# Reading a nanobody interface on NEDD8

The starting design was a nanobody modelled against NEDD8, a ubiquitin-like protein, with all three CDR loops engaged. Every structure here, and every gain, loss or neutral effect, was computed rather than measured.

Target sequence: MLIKVKTLTGKEIEIDIEPTDKVDRIKERVEEKEGIPPQQQRLIFSGKQMNDDKTAADYKVQGGSVLHLVLALRGGDSILTPCV

Starting nanobody, numbered sequentially like the target: QVQLQESGGGLVQAGGSLTLSCAVSGLTSGLFLIGWFRQAPGKEREFVAAIEVYFGETYYTDSVKGRFTISRDNAKNTVFLQMNSLKPEDTAVYYCAAAKITLDMDYDRAGDYDYWGQGTQVTVSS

Here is the predicted structure of the unmutated complex.
Amino acid sequence: MLIKVKTLTGKEIEIDIEPTDKVDRIKERVEEKEGIPPQQQRLIFSGKQMNDDKTAADYKVQGGSVLHLVLALRGGDSILTPCV
Amino acid sequence: QVQLQESGGGLVQAGGSLTLSCAVSGLTSGLFLIGWFRQAPGKEREFVAAIEVYFGETYYTDSVKGRFTISRDNAKNTVFLQMNSLKPEDTAVYYCAAAKITLDMDYDRAGDYDYWGQGTQVTVSS
Repeated sequence: MLIKVKTLTGKEIEIDIEPTDKVDRIKERVEEKEGIPPQQQRLIFSGKQMNDDKTAADYKVQGGSVLHLVLALRGGDSILTPCV
Repeated sequence: QVQLQESGGGLVQAGGSLTLSCAVSGLTSGLFLIGWFRQAPGKEREFVAAIEVYFGETYYTDSVKGRFTISRDNAKNTVFLQMNSLKPEDTAVYYCAAAKITLDMDYDRAGDYDYWGQGTQVTVSS
């Protein structure tokens, strides 16, 4: 199924995944297209950070779903400063 | 320290509209949800709506979809809940809450929110 990954800059990339694919494999697909190592990626869907060991189906990801990609600091925190 | 301050509550007639505000200060680095919960007398606190601060994704409980709109004003550090077509069953104390987004959190679970305002009363008369 085709899904979209949207970056902080608003760039959207499409990746083809299966519902049984783990999140860490999704991050590998993102690395292939964007050059960002999986350990620097946080994927956000349905208001939560996705866990590497769970599958796309565990999060109810469907064809046309939009995942948000943010960059992680060492130790797992995001590099974002809140813009409020 | 994250701090939240609700305002805008009051008495309104059924079918009316009201806008709640949540002033947010002290957010640290990271992604946050700002949510609205409500609690009617004798009932448990229930989820109303949430917004993800950076990407602007919004989430609503089914009973308010199409009537309530959550939004934010980046320049004023404020989250709003626009409530239209109000019903007597919307009467409750409304709470603003904040959570840093973490692994596998649930945006509709009050226990996953770390910071809470003091609440503002909304009363909808028939």

The binder's L31 and F55 covered a largely hydrophobic face formed by target I44, H68 and V70. CDR3 ran along target G47 to N51, pairing backbones with Q49, while binder D106 formed a salt bridge with target K48. CDR1 and nearby framework residues also met the target's C-terminal tail.

Each candidate was compared with the parent, the best design up to that point. Substitutions always refer to the nanobody.

## CDR1 and CDR3 at the interface

The first candidate combined F32L and I101F, and predicted affinity fell sharply. In the parent, F32 had rested on target P82, while I101 lay against target G47 and K48 and hydrogen-bonded through its backbone to R42. The candidate had no reliable pose. A phenyl ring may have been too bulky at 101, but the two substitutions could not be separated.

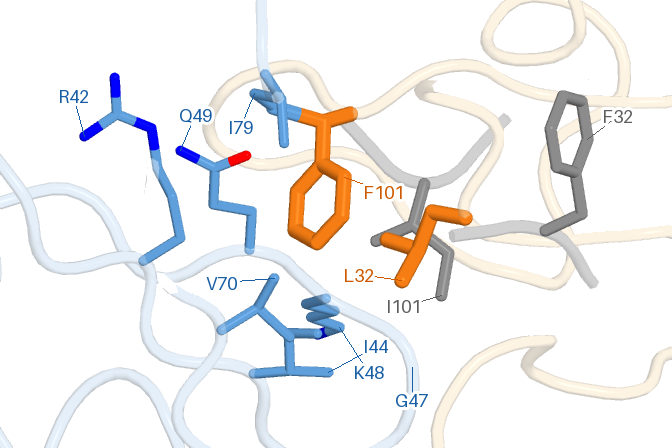
I101F and F32L near target R42, I44, G47 and K48, with old side chains gray, new ones orange and target residues blue. The close-ups each come from a single predicted structure, whose polar contacts are dashed; the description keeps to bonds found in a majority of the models.

For T102N with L103E in CDR3, the takeaway was improved predicted binding. N102 preserved the backbone pairing with target Q49. E103 still lay against target Q49 and N51 and added a hydrogen bond to N51, suggesting that a carboxylate suited these amides better than leucine did. Although binder D104 lost its hydrogen bonds and salt bridge, this candidate became the parent.

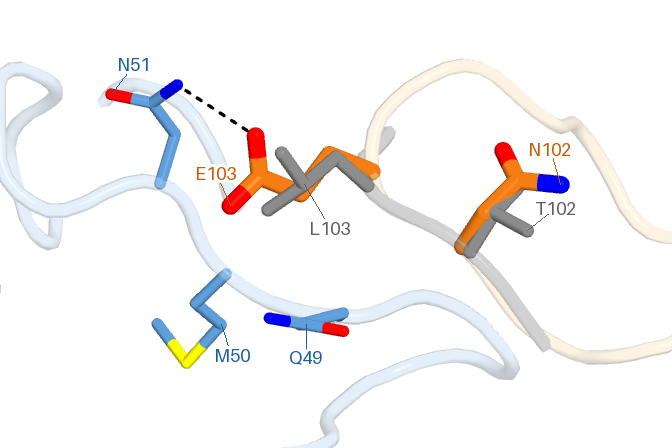
L103E and T102N beside target Q49, M50 and N51.

## The target loop at S46 and G47

Placed in that parent, L33N, Y59W and G111E appeared favorable to computed binding. In CDR1, N33 replaced a nonpolar contact with a hydrogen bond to the backbone of target G47. In CDR2, W59 gave up tyrosine's hydrogen bond to that backbone but still covered target S46 and G47. Glycine leaves its backbone accessible, so an amide partner and a broad ring plausibly suited it. Position 111 had no persistent contact before or after. All three were carried forward.

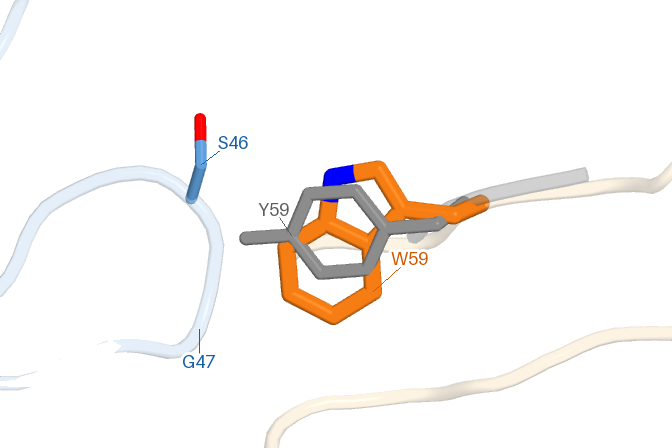
Y59W against target S46 and G47.

Predicted affinity after the reversions N33L, W59Y and N102T was greatly reduced. Binder Y59 recovered its hydrogen bond to target G47, but L33 only grazed that residue, and binder I101 lost contact with target Q49. T102 maintained the backbone pairing. Tyrosine's restored bond apparently did not make up for what was removed.

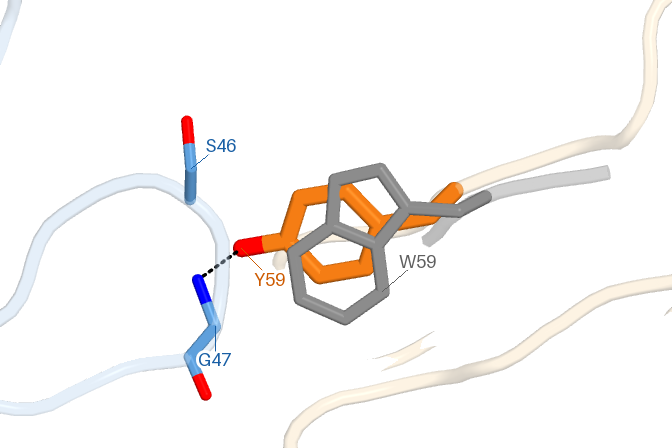
W59Y next to target S46 and G47.

## The hydrophobic face and the tail

With L31I and F32Y in CDR1, the lesson was a severe deterioration in modelled binding. L31 had nestled against target I44, V70 and L80, and F32 against P82. No dependable pose emerged, so new contacts could not be read. Isoleucine branches closer to the backbone and tyrosine adds a hydroxyl, and either might have disturbed the fit.

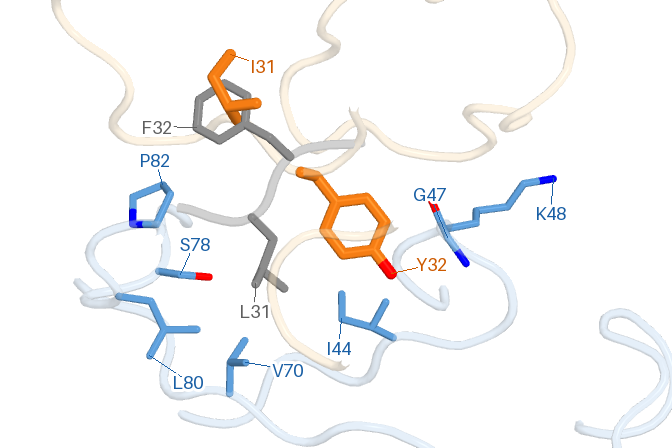
L31I and F32Y, laid onto the earlier design's pose, near target I44, V70, L80 and P82.

The pairing of I34L and Y54D seemed inconsequential for predicted binding. Neither residue at 34 held a steady target contact. In CDR2, Y54 had leaned on target L80, whereas D54 met L8. Binder F55 gained target T7 and L8, and E57 regained H68, while binder V24, L27 and G30 lost their tail contacts. These changes may have offset one another, and the parent was retained.

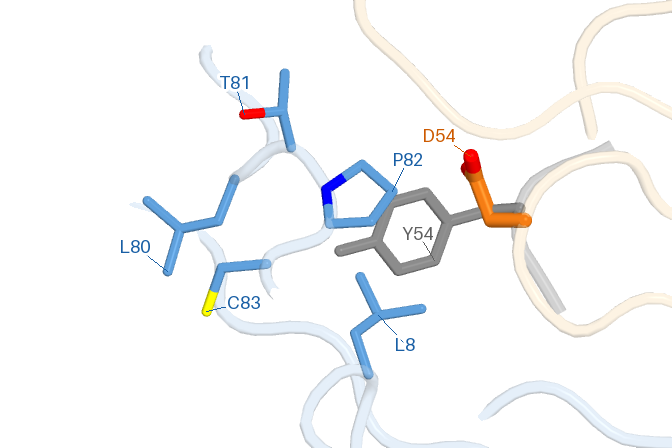
Y54D with target L8 and the tail from L80 to C83.

## The backbone pairing at Q49 and its flanks

Computed affinity after N102T and E103Y was reduced. The backbone pairing survived. Y103 spread across target Q49, M50 and N51, hydrogen-bonding to Q49 instead of N51, and binder I101 lost its contact with Q49. Losing glutamate's bond to N51 may have mattered, though the change at 102 could also have contributed.

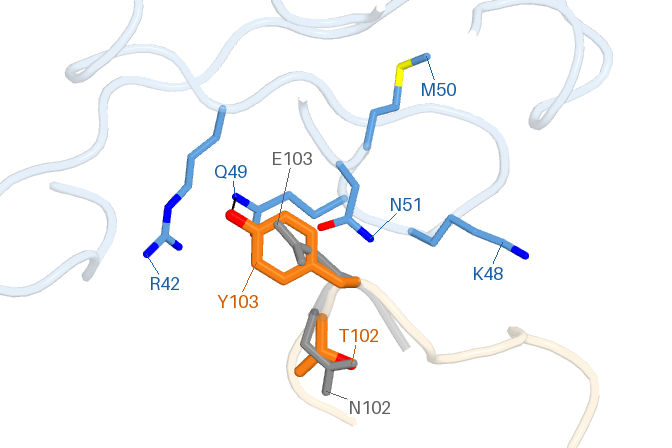
E103Y and N102T along target K48 to N51.

The verdict on W59L with N102L was a steep decline in predicted binding. The model could not place this candidate with confidence. Leucine offered less surface than tryptophan for covering target S46 and G47, and it removed the polar side chain where the binder paired with target Q49. Either loss could have been responsible.

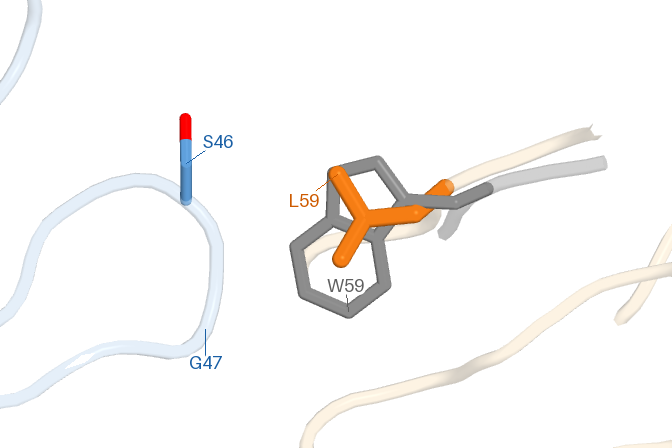
W59L near target S46 and G47.

Together, S29V and N102Y appeared unfavorable to modelled binding. CDR1 position 29 only brushed the tail, whether as serine or valine, and Y102 kept the backbone bond to target Q49. Binder D104 recovered its polar contacts, while binder L27 and G30 lost their hold on the tail. The contacts gave no clear explanation for the decline.

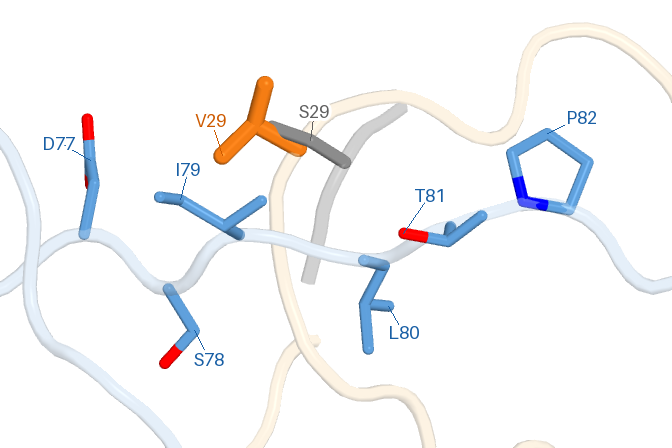
S29V beside the target tail from D77 to P82.

## CDR2 against the target's sheet

Predicted affinity after F55Q and E103N dropped steeply, and no trustworthy pose remained. F55 had covered target H68 and V70, a surface suited to a flat, nonpolar ring, and glutamine probably matched it poorly. However, asparagine at 103 also shortened and neutralized the side chain that had bonded to target N51, so the cause stayed uncertain.

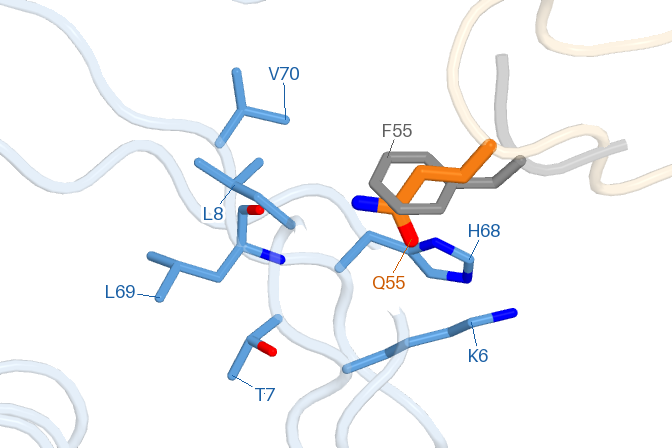
F55Q near target L8, H68 and V70.

For S29D, F55Y and E103H, the takeaway was much weaker predicted binding. Y55 reached target K6, T7 and L8, kept H68 and hydrogen-bonded to the L69 backbone, but left V70. H103 bonded to target Q49 and N51, while D29 scarcely met the tail, whose contacts rearranged. Added hydrogen bonds thus did not guarantee a better design. Losing V70 coverage or the charge at 103 may have outweighed them.

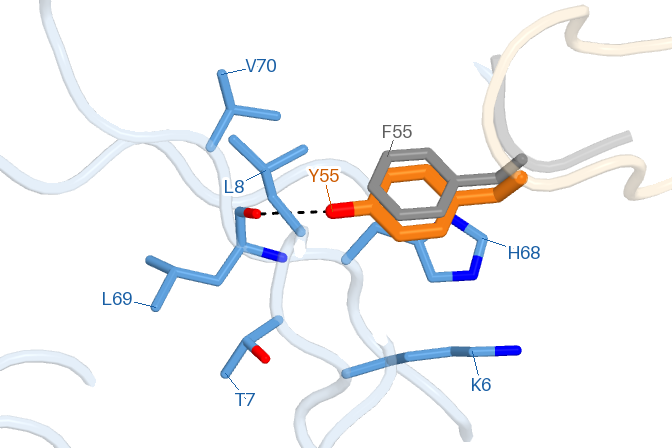
F55Y among target K6, T7, L8, H68, L69 and V70.

Introduced into the parent, Y54D with A99G seemed favorable to computed binding. D54 left target L80 and only skimmed L8, and CDR3 position 99 had no lasting contact in either form. As in the earlier Y54D candidate, binder F55 extended onto target T7 and L8, E57 met H68, and tail contacts were lost. Since that candidate had been neutral, either glycine helped, perhaps by letting CDR3 settle, or I34L had masked a benefit. Both Y54D and A99G were carried forward.

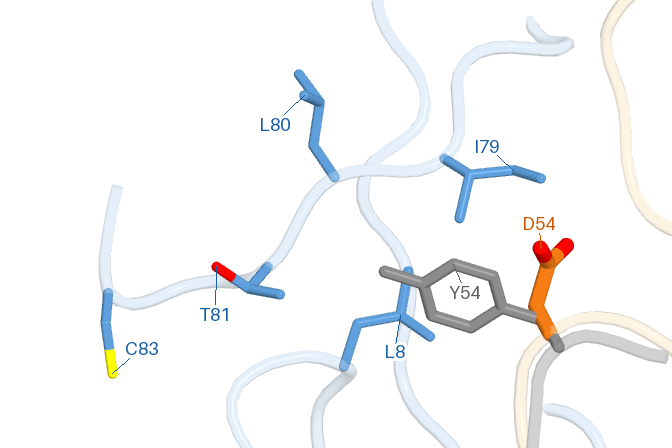
Y54D near target L8, I79 and L80.

Expected affinity after F55L and Y107V was far lower than the new parent's. L55 touched target I44 and H68 but gave up T7, L8 and V70, and binder E57 lost H68. In CDR3, V107 hardly reached target S46, where tyrosine had rested. Both replacements were hydrophobic, suggesting that ring size and shape mattered at one or both sites.

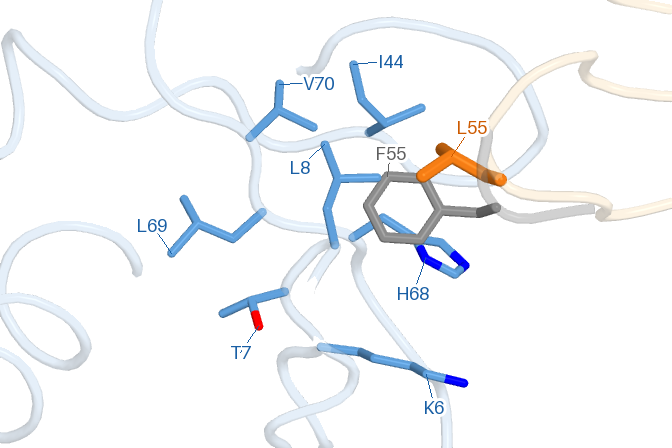
F55L against target T7, L8, I44, H68 and V70.

## From the K48 loop across to the sheet

The lesson from D106F with Y107L was a large loss of predicted binding. F106 lay against target K48 but could not reproduce aspartate's salt bridge. L107 made only glancing contact with target S46 and G47. Charge pairing and aromatic cover were removed together, so their separate costs remained unknown.

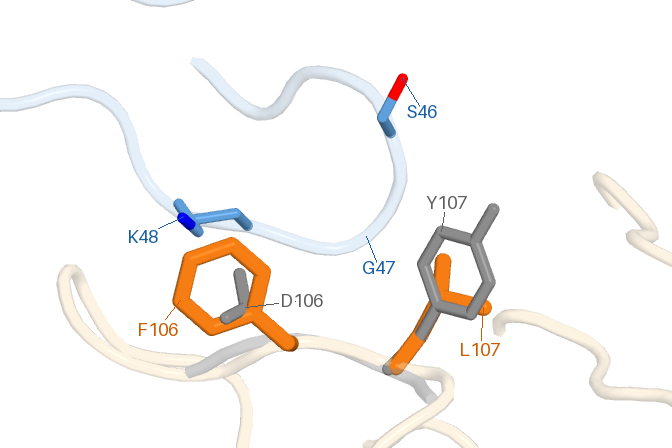
D106F and Y107L beside target S46, G47 and K48.

Reverting just N33L and W59Y appeared strongly unfavorable to modelled binding. L33 touched target G47 without asparagine's hydrogen bond, although binder Y59 and E52 both bonded to that backbone. Binder I101 lost its bond to target R42, and Y107 lost target S46. With N102 untouched this time, the result supported the value of N33 and W59 as a pair, without dividing the credit.

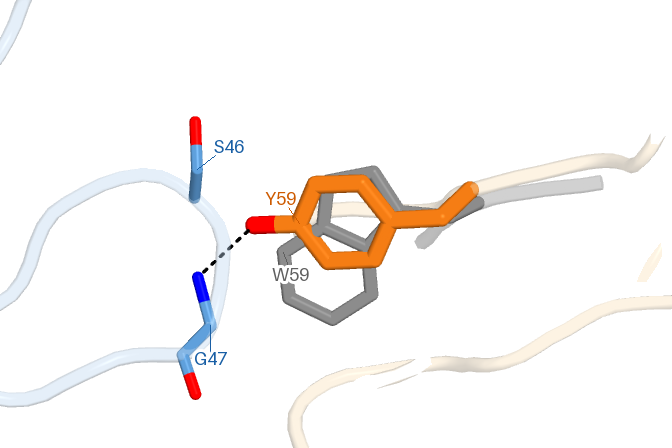
W59Y at target S46 and G47.

Predicted affinity after G30W and F55S was greatly reduced. In CDR1, W30 added contact with target L80, T81 and P82, where glycine had no steady partner. S55 retained only target H68, and binder E57 and I101 lost their links to target H68 and R42, respectively. The added tail contact apparently could not replace the ring on the sheet, although tryptophan may have carried its own cost.

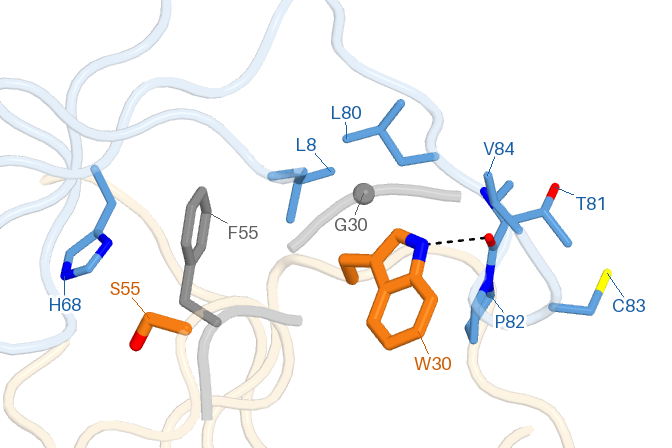
F55S and G30W with target L8, H68 and the tail from L80 to V84.

## What NEDD8 asked of a binder

The best design overall carried L33N, Y54D, Y59W, A99G, T102N, L103E and G111E. Its predicted binding was far better than the starting design's, and its interface was modelled with confidence.

Final sequence: QVQLQESGGGLVQAGGSLTLSCAVSGLTSGLFNIGWFRQAPGKEREFVAAIEVDFGETWYTDSVKGRFTISRDNAKNTVFLQMNSLKPEDTAVYYCAAGKINEDMDYDRAEDYDYWGQGTQVTVSS

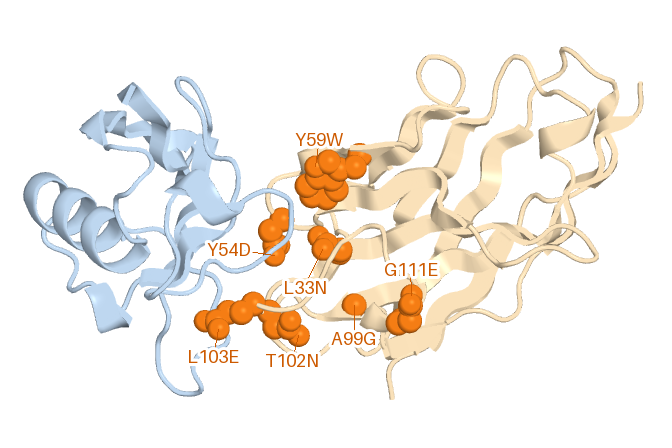
The whole final complex, with the target pale blue, the binder pale orange and side chains that differ from the start as orange spheres.

The predictions favored a binder centered on the hydrophobic face and the loop from S46 to N51, with no need for steady tail contacts. On the face, they favored leucine at binder position 31 against target I44 and V70, and phenylalanine at 55 spanning target T7, L8, H68 and V70. Around target S46 and G47, they favored a hydrogen-bonding asparagine at 33 and aromatic cover from binder W59 and Y107.

In CDR3, the preferred arrangement had I101 seated by target I44 with its backbone bonded to R42, and N102 pairing backbones with target Q49. Acidic side chains completed it, with E103 meeting target N51 and D106 meeting target K48.

Because substitutions came in groups, these preferences remained inferences. The predictions argued against replacing F55, shrinking the rings at 59 and 107, removing the acids at 103 and 106, or trading contacts on the folded core for contacts on the tail.